# Mutating a minibinder against HdeA: a residue-by-residue account

The target was the acid stress chaperone HdeA from Mycobacteriaceae, or possibly one domain of it. Its binding site was a largely polar surface, formed by two helical stretches, the loop between them and an earlier loop.

Target sequence: MKRLAVAVAASTMVLISGCSGASNDGGDTTCKDFLAMRVNDKDAAVAKMLKRREARNASTGDVDDKRTLLIGLCQPDDKQGTKISDLA

Starting binder, 90 residues: AIAEVLRAREALLAAHPSEELEFHFNVIENDIENFVRDAPNPKLKGEAVRKFLYAIRKFLNFLRDFGISPETIEEFKRLLLQIIEEYAGN

The two are predicted to dock like this:
């Protein structure tokens, strides 16, 4: 009847202002920005790109594999302005 | 337990509007779908459990990094592990 544990958690000390975070550009993210992201942000960008491309949610394995591939593909200096969706 | 995860997703996103949170939920939800599909098949069950446990660990670590309270994270852990029992416990 009264399992509001998840709702109670909404009142916890979450100091991160989720509404003010950087927007997720997905596949439009440049290599420069992608390489500078924290892993969780990289994964969110990859997930958004894959969902738009495939019209369905990606799995954890799909996201891990693509992130690893993109980190490698984004290394060259001449790729820093390239969108990740154009590389993989 | 799946319905409970989906209700908890709605509550958490209402409290913390974030594309980062939304896409991490989208990913674990696909892992749930894959697990429910594969776990009843004895040939696939072991790998399905291994993959889903990995996905659960990454998702719970993400929730911690995102700043979700330990109490809420434990509830998600309980629900996600309950899915394993429901679909792979036979």
């Amino acid at each position: 009847m009264k399992r509001l544990a998840v709702a109670v958690a909404a009142s916890t000390m979450v100091l991160i202002s989720g509404c003010s975070g950087a927007s997720n550009d997905g596949g439009d993210t440049t290599c420069k920005d992608f390489l500078a992201m924290r892993v969780n942000d990289k994964d969110a960008a990859v997930a958004k790109m894959l969902k738009r491309r495939e019209a369905r949610n990606a799995s954890t394995g799909d996201v891990d594999d693509k992130r690893t591939l993109l980190i490698g593909l984004c290394q060259p200096d001449d790729k820093q302005g390239t969108k990740i969706s154009d590389l993989a | 337990a799946i319905a409970e995860v989906l209700r908890a997703r709605e509550a958490l996103l209402a409290a913390h509007p974030s594309e980062e949170l939304e896409f991490h939920f989208n990913v674990i939800e696909n892992d749930i779908e894959n697990f429910v599909r594969d776990a009843p098949n004895p040939k696939l069950k072991g790998e399905a459990v291994r993959k889903f446990l990995y996905a659960i660990r990454k998702f719970l670590n993400f929730l911690r990094d995102f700043g979700i309270s330990p109490e809420t994270i434990e509830e998600f852990k309980r629900l996600l592990l309950q899915i394993i029992e429901e679909y792979a416990g036979n």

All structures and outcomes here were computed, and none was measured. Each mutant was compared with the reference, the best design up to that point. Mutations were always in the binder, mostly in its second helix (including positions 19 to 34) and third helix (including 54 to 66).

## Serine in place of Ala11, leucine in place of Asp31, glutamate in place of Asp65

Ala11, in the first helix, grazed target Val6. Asp31 lay against target Ser59 and hydrogen-bonded to both the backbone and side chain of Thr60, while Asp65 bonded to target Asn40.

This mutant badly underperformed in silico, with no reliable binding mode. Leucine cannot make Asp31's hydrogen bonds, a plausible cause, although the other mutations may have contributed.

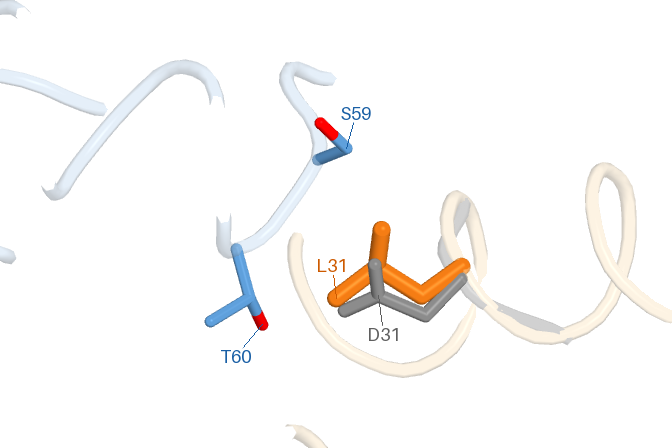
Leucine in place of Asp31 (old side chain gray, new orange), overlaid on the earlier pose beside target Ser59 and Thr60 (blue). The close-ups each come from a single predicted structure, whose polar contacts are dashed; some don't hold up in repeat predictions, and the text doesn't count them.

## Aspartate in place of Glu19, glycine in place of Ala55

Glu19 hydrogen-bonded to the backbone of target Asn24 and formed a salt bridge with Lys48. Ala55 rested on target Thr60.

The modelled interface was essentially unchanged, so the reference stayed. Asp19 lost the hydrogen bond but kept the salt bridge, and Gly55 only brushed Thr60. Apparently neither that bond nor the alanine methyl mattered much.

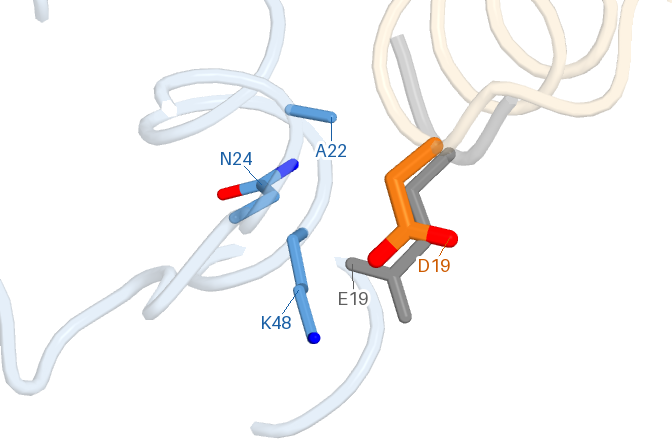
Aspartate in place of Glu19, with target Asn24 and Lys48.

## Arginine in place of Glu20, aspartate in place of Asn30, tyrosine in place of Lys58

Glu20 touched target Ala44, near the like-charged Asp41. Asn30 lay along target Asn57 to Ser59, bonding to Asn57's backbone. Lys58 bridged target Asp43 and Asp64, close to Arg67.

The combination was computed to be strongly unfavorable, and no dependable pose emerged. Removing two salt bridges at position 58 was a likely cost, though it was not isolated.

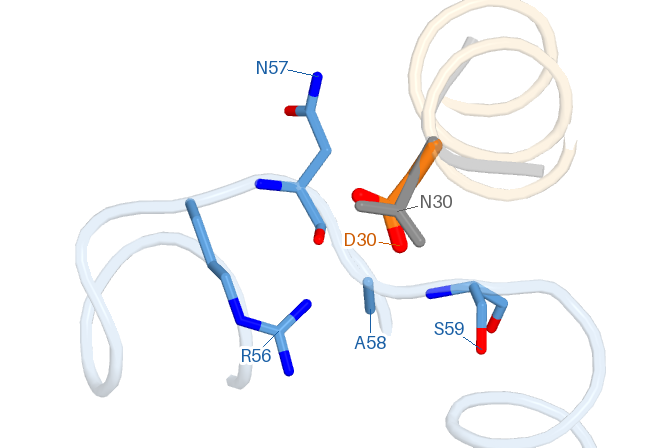
Aspartate in place of Asn30, beside the target loop from Arg56 to Ser59.

## Phenylalanine in place of Tyr54, lysine in place of Glu75

Tyr54 leaned on target Thr60 and hydrogen-bonded to Asp64. Glu75, in the fourth helix, had no lasting target contact.

The modelled interface deteriorated sharply. Phe54 still met Thr60 but lacked the hydroxyl for Asp64, and binder Lys58 lost its bridge to target Asp43. A purely nonpolar ring may suit this acidic neighborhood poorly, but an indirect effect of Lys75, also out of contact, could not be excluded.

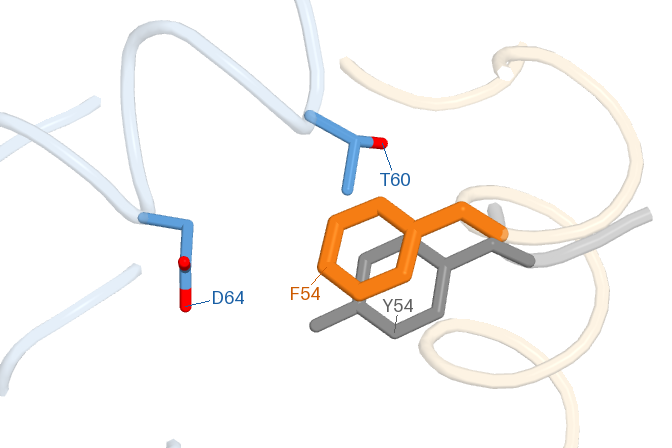
Phenylalanine in place of Tyr54, with target Thr60 and Asp64.

## Glutamate in place of Phe23, aspartate in place of Asn26 and of Glu29

Phe23 covered target Ala44, Ala47, Lys48 and Lys51. Asn26 touched target Asn57 and bonded to it through the backbone. Glu29 had no stable partner.

This mutant outperformed the starting design in silico and became the reference. Glu23 and Asp26 both formed salt bridges with target Lys51, Asp26 kept the Asn57 contacts, and Asp29 grazed Asn57. Giving Lys51 an acidic partner probably helped, although the credit could not be divided.

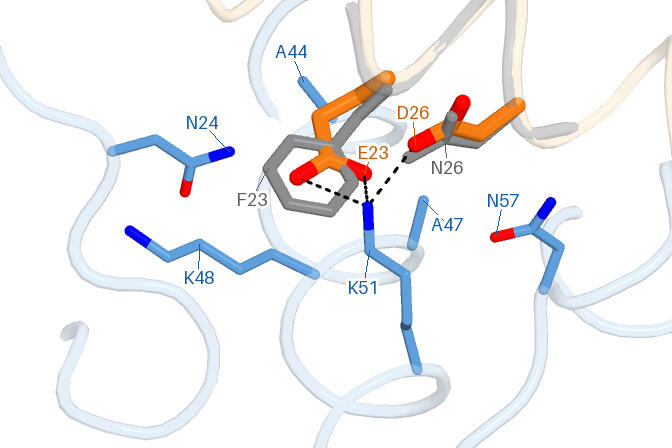
Glutamate in place of Phe23 and aspartate in place of Asn26, near target Lys48, Lys51 and Asn57.

## Glycine in place of Asn30

Asn30 still lay against target Asn57, Ala58 and Ser59, with its hydrogen bond to the loop backbone.

Removing the side chain was computed to be favorable, and glycine was carried forward. Gly30 only skimmed the loop and binder Asp26 lost its backbone bond, but binder Val27 now reached target Val63. The extra room may have let the helix settle into better hydrophobic contact.

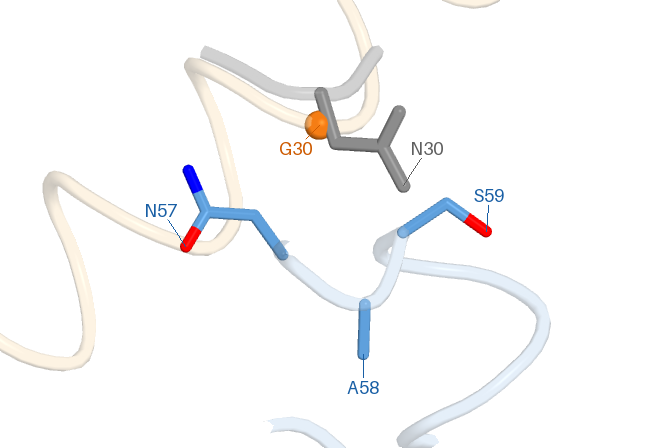
Glycine in place of Asn30, facing target Asn57, Ala58 and Ser59.

## Lysine in place of Glu20, serine in place of Phe66

Glu20 sat near target Asp41, acid beside acid. Phe66 made no consistent target contact.

The mutant performed on a par with the reference in silico and was not kept. Lys20 formed a salt bridge with Asp41, while Ser66 stayed out of contact. Either the bridge was worth little or losing Phe66 offset it.

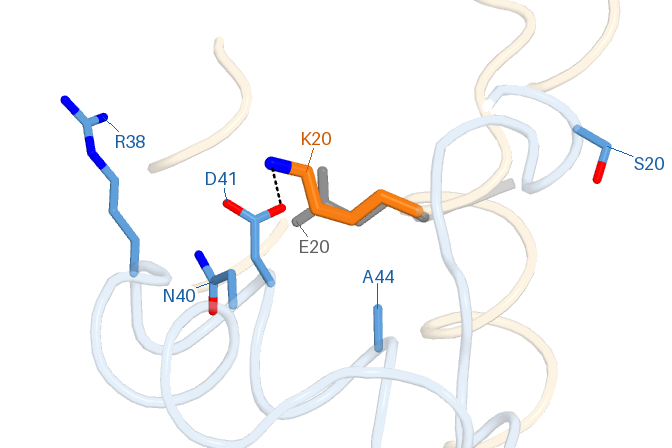
Lysine in place of Glu20, with target Asn40, Asp41 and Ala44.

## Asparagine in place of Asp26, histidine in place of Gly30, alanine in place of Glu71

Asp26 paired with target Lys51 and touched Asn57. Gly30 skimmed the target loop, and Glu71 had no regular partner.

Together these mutations made the modelled interface deteriorate greatly. His30 lay along target Arg56 to Ser59 and hydrogen-bonded to Arg56. Asn26 regained the backbone bond to Asn57 but lost the salt bridge. The new contacts apparently could not compensate for the missing charge, the added bulk, or both.

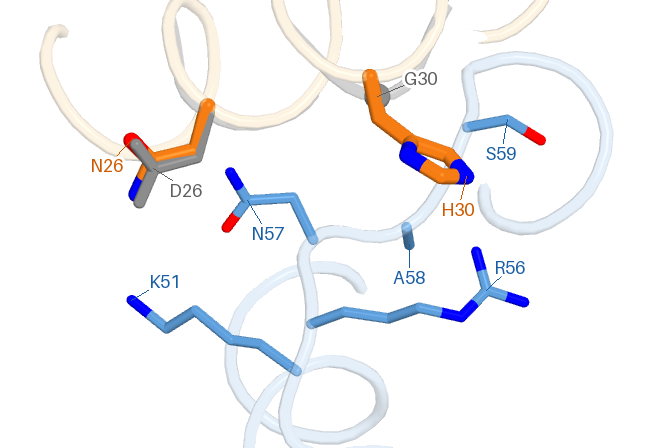
Histidine in place of Gly30 and asparagine in place of Asp26, with target Lys51 and Arg56 to Ser59.

## Tyrosine in place of Asp26, threonine in place of Asn34, glutamine in place of Ala55

Asp26 held target Lys51, Asn34 lightly touched target Arg56 and Ser59, and Ala55 rested on target Thr60.

The computed result was highly unfavorable, leaving the binder without a trustworthy placement. Tyrosine could not keep the salt bridge, and either it or glutamine might have crowded the interface.

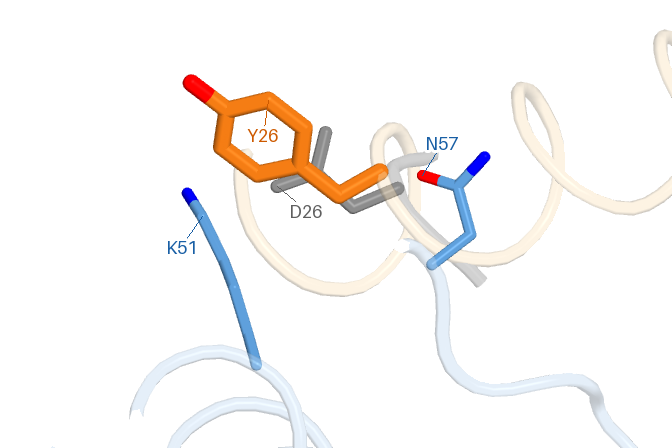
Tyrosine in place of Asp26, near target Lys51 and Asn57.

## Asparagine in place of Asp26, glutamate in place of Gly30

In the reference, Asp26 supplied a charge for target Lys51, and Gly30 left space beside the target loop.

In silico, the pair underperformed by a wide margin and gave no convincing complex. Neutralizing position 26 while enlarging position 30 had again proved costly, but their effects remained entangled.

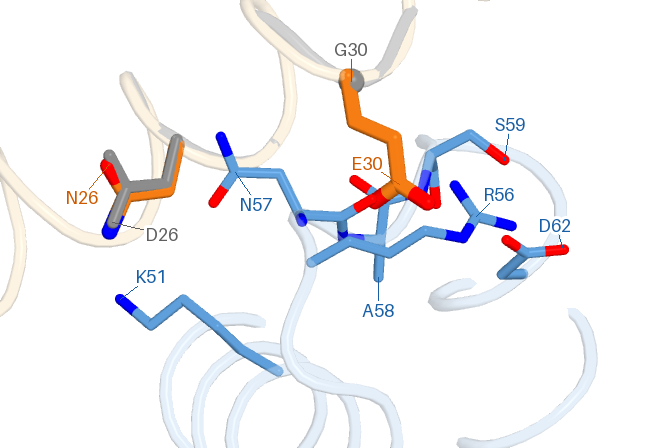
Asparagine in place of Asp26 and glutamate in place of Gly30, overlaid on the earlier pose near target Lys51 and Arg56 to Ser59.

## Glutamate in place of Asp26

This mutation added one methylene to the acid that contacted both Lys51 and Asn57 of the target.

The modelled interface deteriorated severely. Glu26 kept the salt bridge and lay against Lys51, but no longer touched Asn57. Charge alone was therefore insufficient; aspartate's shorter reach probably let it serve both partners.

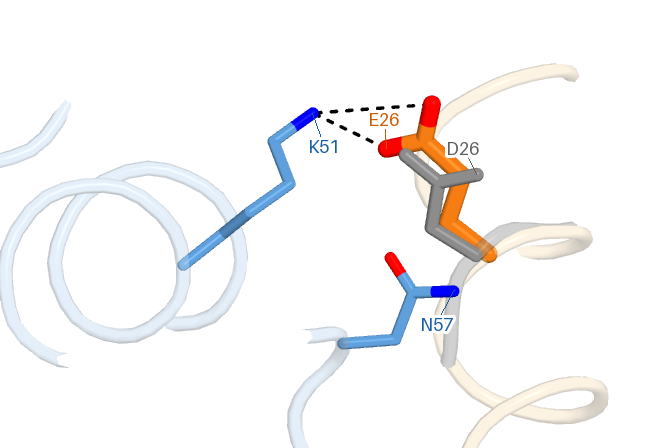
Glutamate in place of Asp26, with target Lys51 and Asn57.

## Lysine in place of Tyr54

Tyr54 offered its ring to target Thr60 and its hydroxyl to Asp64.

The substitution was computed to be about neutral, and tyrosine stayed. Lys54 made only glancing contact with Asp64, so neither the ring nor its hydrogen bond was indispensable. Given the earlier phenylalanine mutant, a polar or positive tip may be what suits this spot.

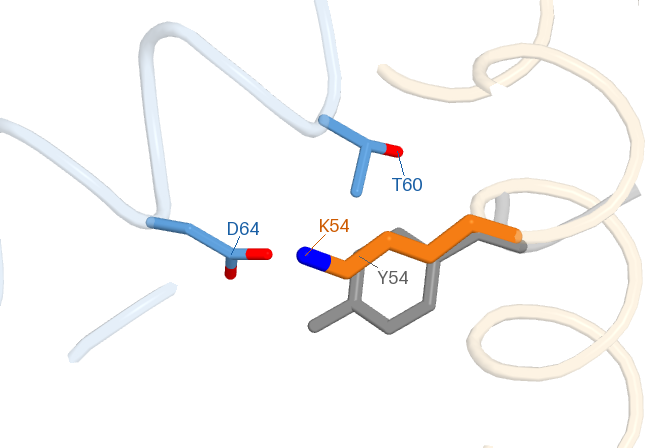
Lysine in place of Tyr54, beside target Thr60 and Asp64.

## Glutamate in place of Asp31, leucine in place of Lys58

Asp31 was hydrogen-bonded to target Thr60, and Lys58 paired with target Asp64.

This mutant heavily underperformed the reference in silico, with no credible docked arrangement. The longer acid may have overshot Thr60, and leucine could not form a salt bridge. Either might have sufficed.

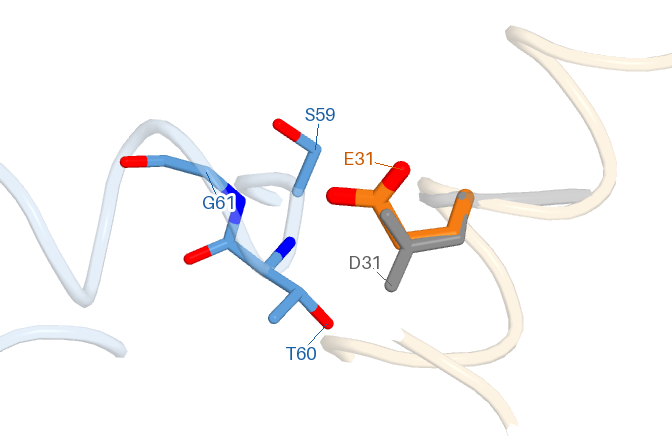
Glutamate in place of Asp31, overlaid on the earlier pose near target Ser59, Thr60 and Gly61.

## Lysine in place of Glu20, arginine in place of Glu23

Glu20 faced target Asp41. Glu23 touched target Ala44 and Lys48 and bridged to Lys51.

The modelled interface improved, making this the new reference. Lys20 touched target Asn40 and paired with Asp41. Arg23 kept the Ala44 and Lys48 contacts but placed a positive charge near Lys51. Elsewhere, binder Glu19 lost its Lys48 bridge while gaining a hydrogen bond to target Asn24, and binder Asp65 lost its bond to Asn40. These contacts did not readily explain the gain, but an acid at 23 was evidently dispensable with Asp26 present.

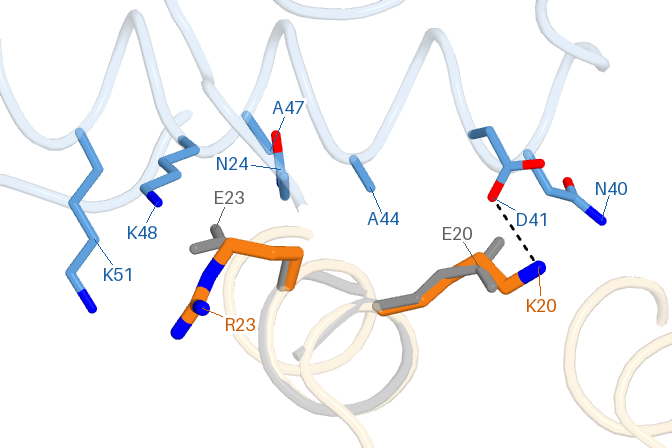
Lysine in place of Glu20 and arginine in place of Glu23, with target Asp41, Ala44, Lys48 and Lys51.

## Leucine in place of Glu19, glutamate in place of Asp31 and of Lys58

Glu19 bonded to target Asn24, Asp31 to target Thr60, and Lys58 to target Asp64.

The set was computed to be very unfavorable, and the pose became uncertain. Three polar attachments had changed at once, so none could be singled out.

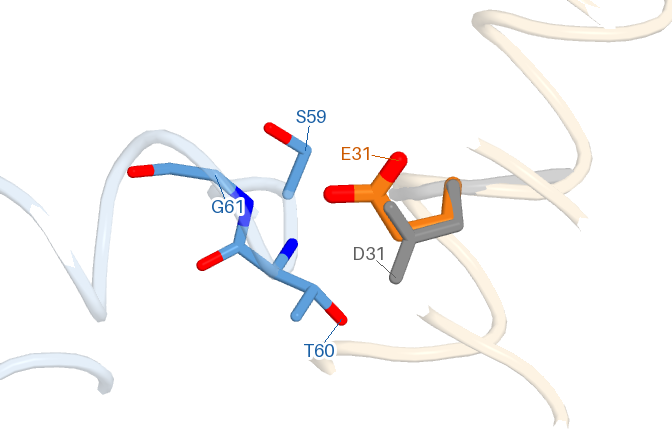
Glutamate in place of Asp31, superimposed on the earlier pose beside target Ser59 and Thr60.

## Alanine in place of Lys20

Lys20 lay against target Asn40 and formed the salt bridge with Asp41.

The modelled interface held roughly steady, and lysine was retained. Ala20 just brushed target Asp41 and Ala44, while binder Asp65 recovered its bond to Asn40. The bridge thus seemed to contribute little, hinting that Arg23, or simply removing Glu20, lay behind the earlier gain.

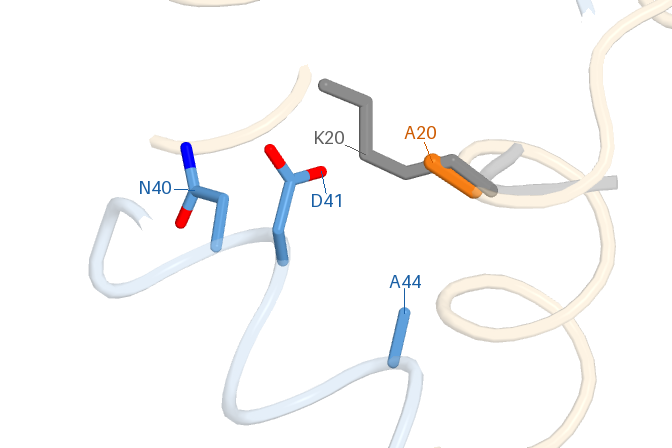
Alanine in place of Lys20, with target Asn40, Asp41 and Ala44.

## Glutamate in place of Lys58

Lys58 paired with target Asp64, despite the nearby positive charge of Arg67.

Reversing the charge was computed to be severely unfavorable, and no well-defined complex remained. Glutamate was probably repelled by target Asp43 and Asp64, with Arg67 unable to compensate. This mutation alone could account for the earlier triple mutant containing it.

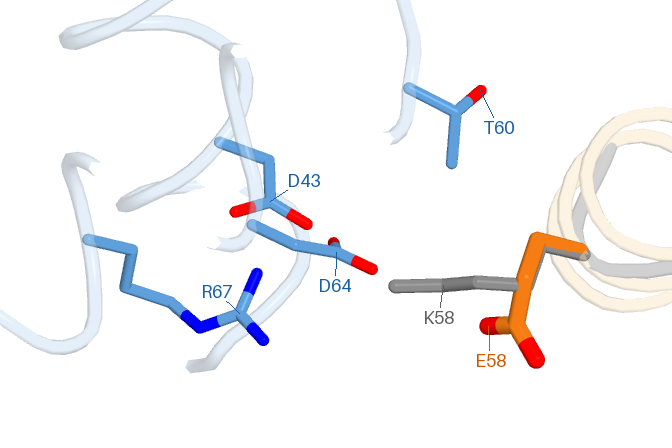
Glutamate in place of Lys58, overlaid near target Asp43, Asp64 and Arg67.

## What the predictions favored

The best design carried Lys20, Arg23, Asp26, Asp29 and Gly30. It far outperformed the starting binder in silico, with a confidently predicted interface.

Final sequence: AIAEVLRAREALLAAHPSEKLERHFDVIDGDIENFVRDAPNPKLKGEAVRKFLYAIRKFLNFLRDFGISPETIEEFKRLLLQIIEEYAGN

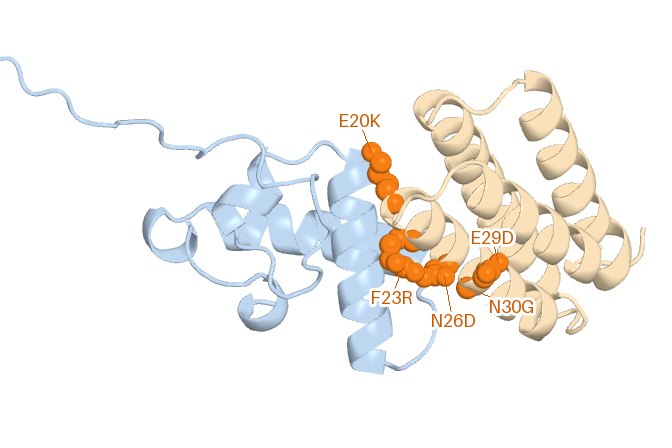
The final complex, with the target pale blue, the binder pale orange and side chains differing from the start as orange spheres.

The predictions most clearly favored three binder features: a short acid at 26 reaching target Lys51 and Asn57, glycine at 30 beside the target loop, and lysine at 58 facing target Asp64. They also supported keeping Asp31 on target Thr60, although it was never mutated alone. Binder Val27 packed on target Val63, and binder His24 and Phe62 contacted target Asn40, but these positions went untested.

Position 20 accepted lysine or alanine, 54 accepted tyrosine or lysine, and the best design had arginine at 23. The models argued against lengthening Asp26 or making position 58 acidic. Less directly, they disfavored neutralizing 26 or 58, replacing Asp31, adding bulk at 30 and putting a purely nonpolar ring at 54.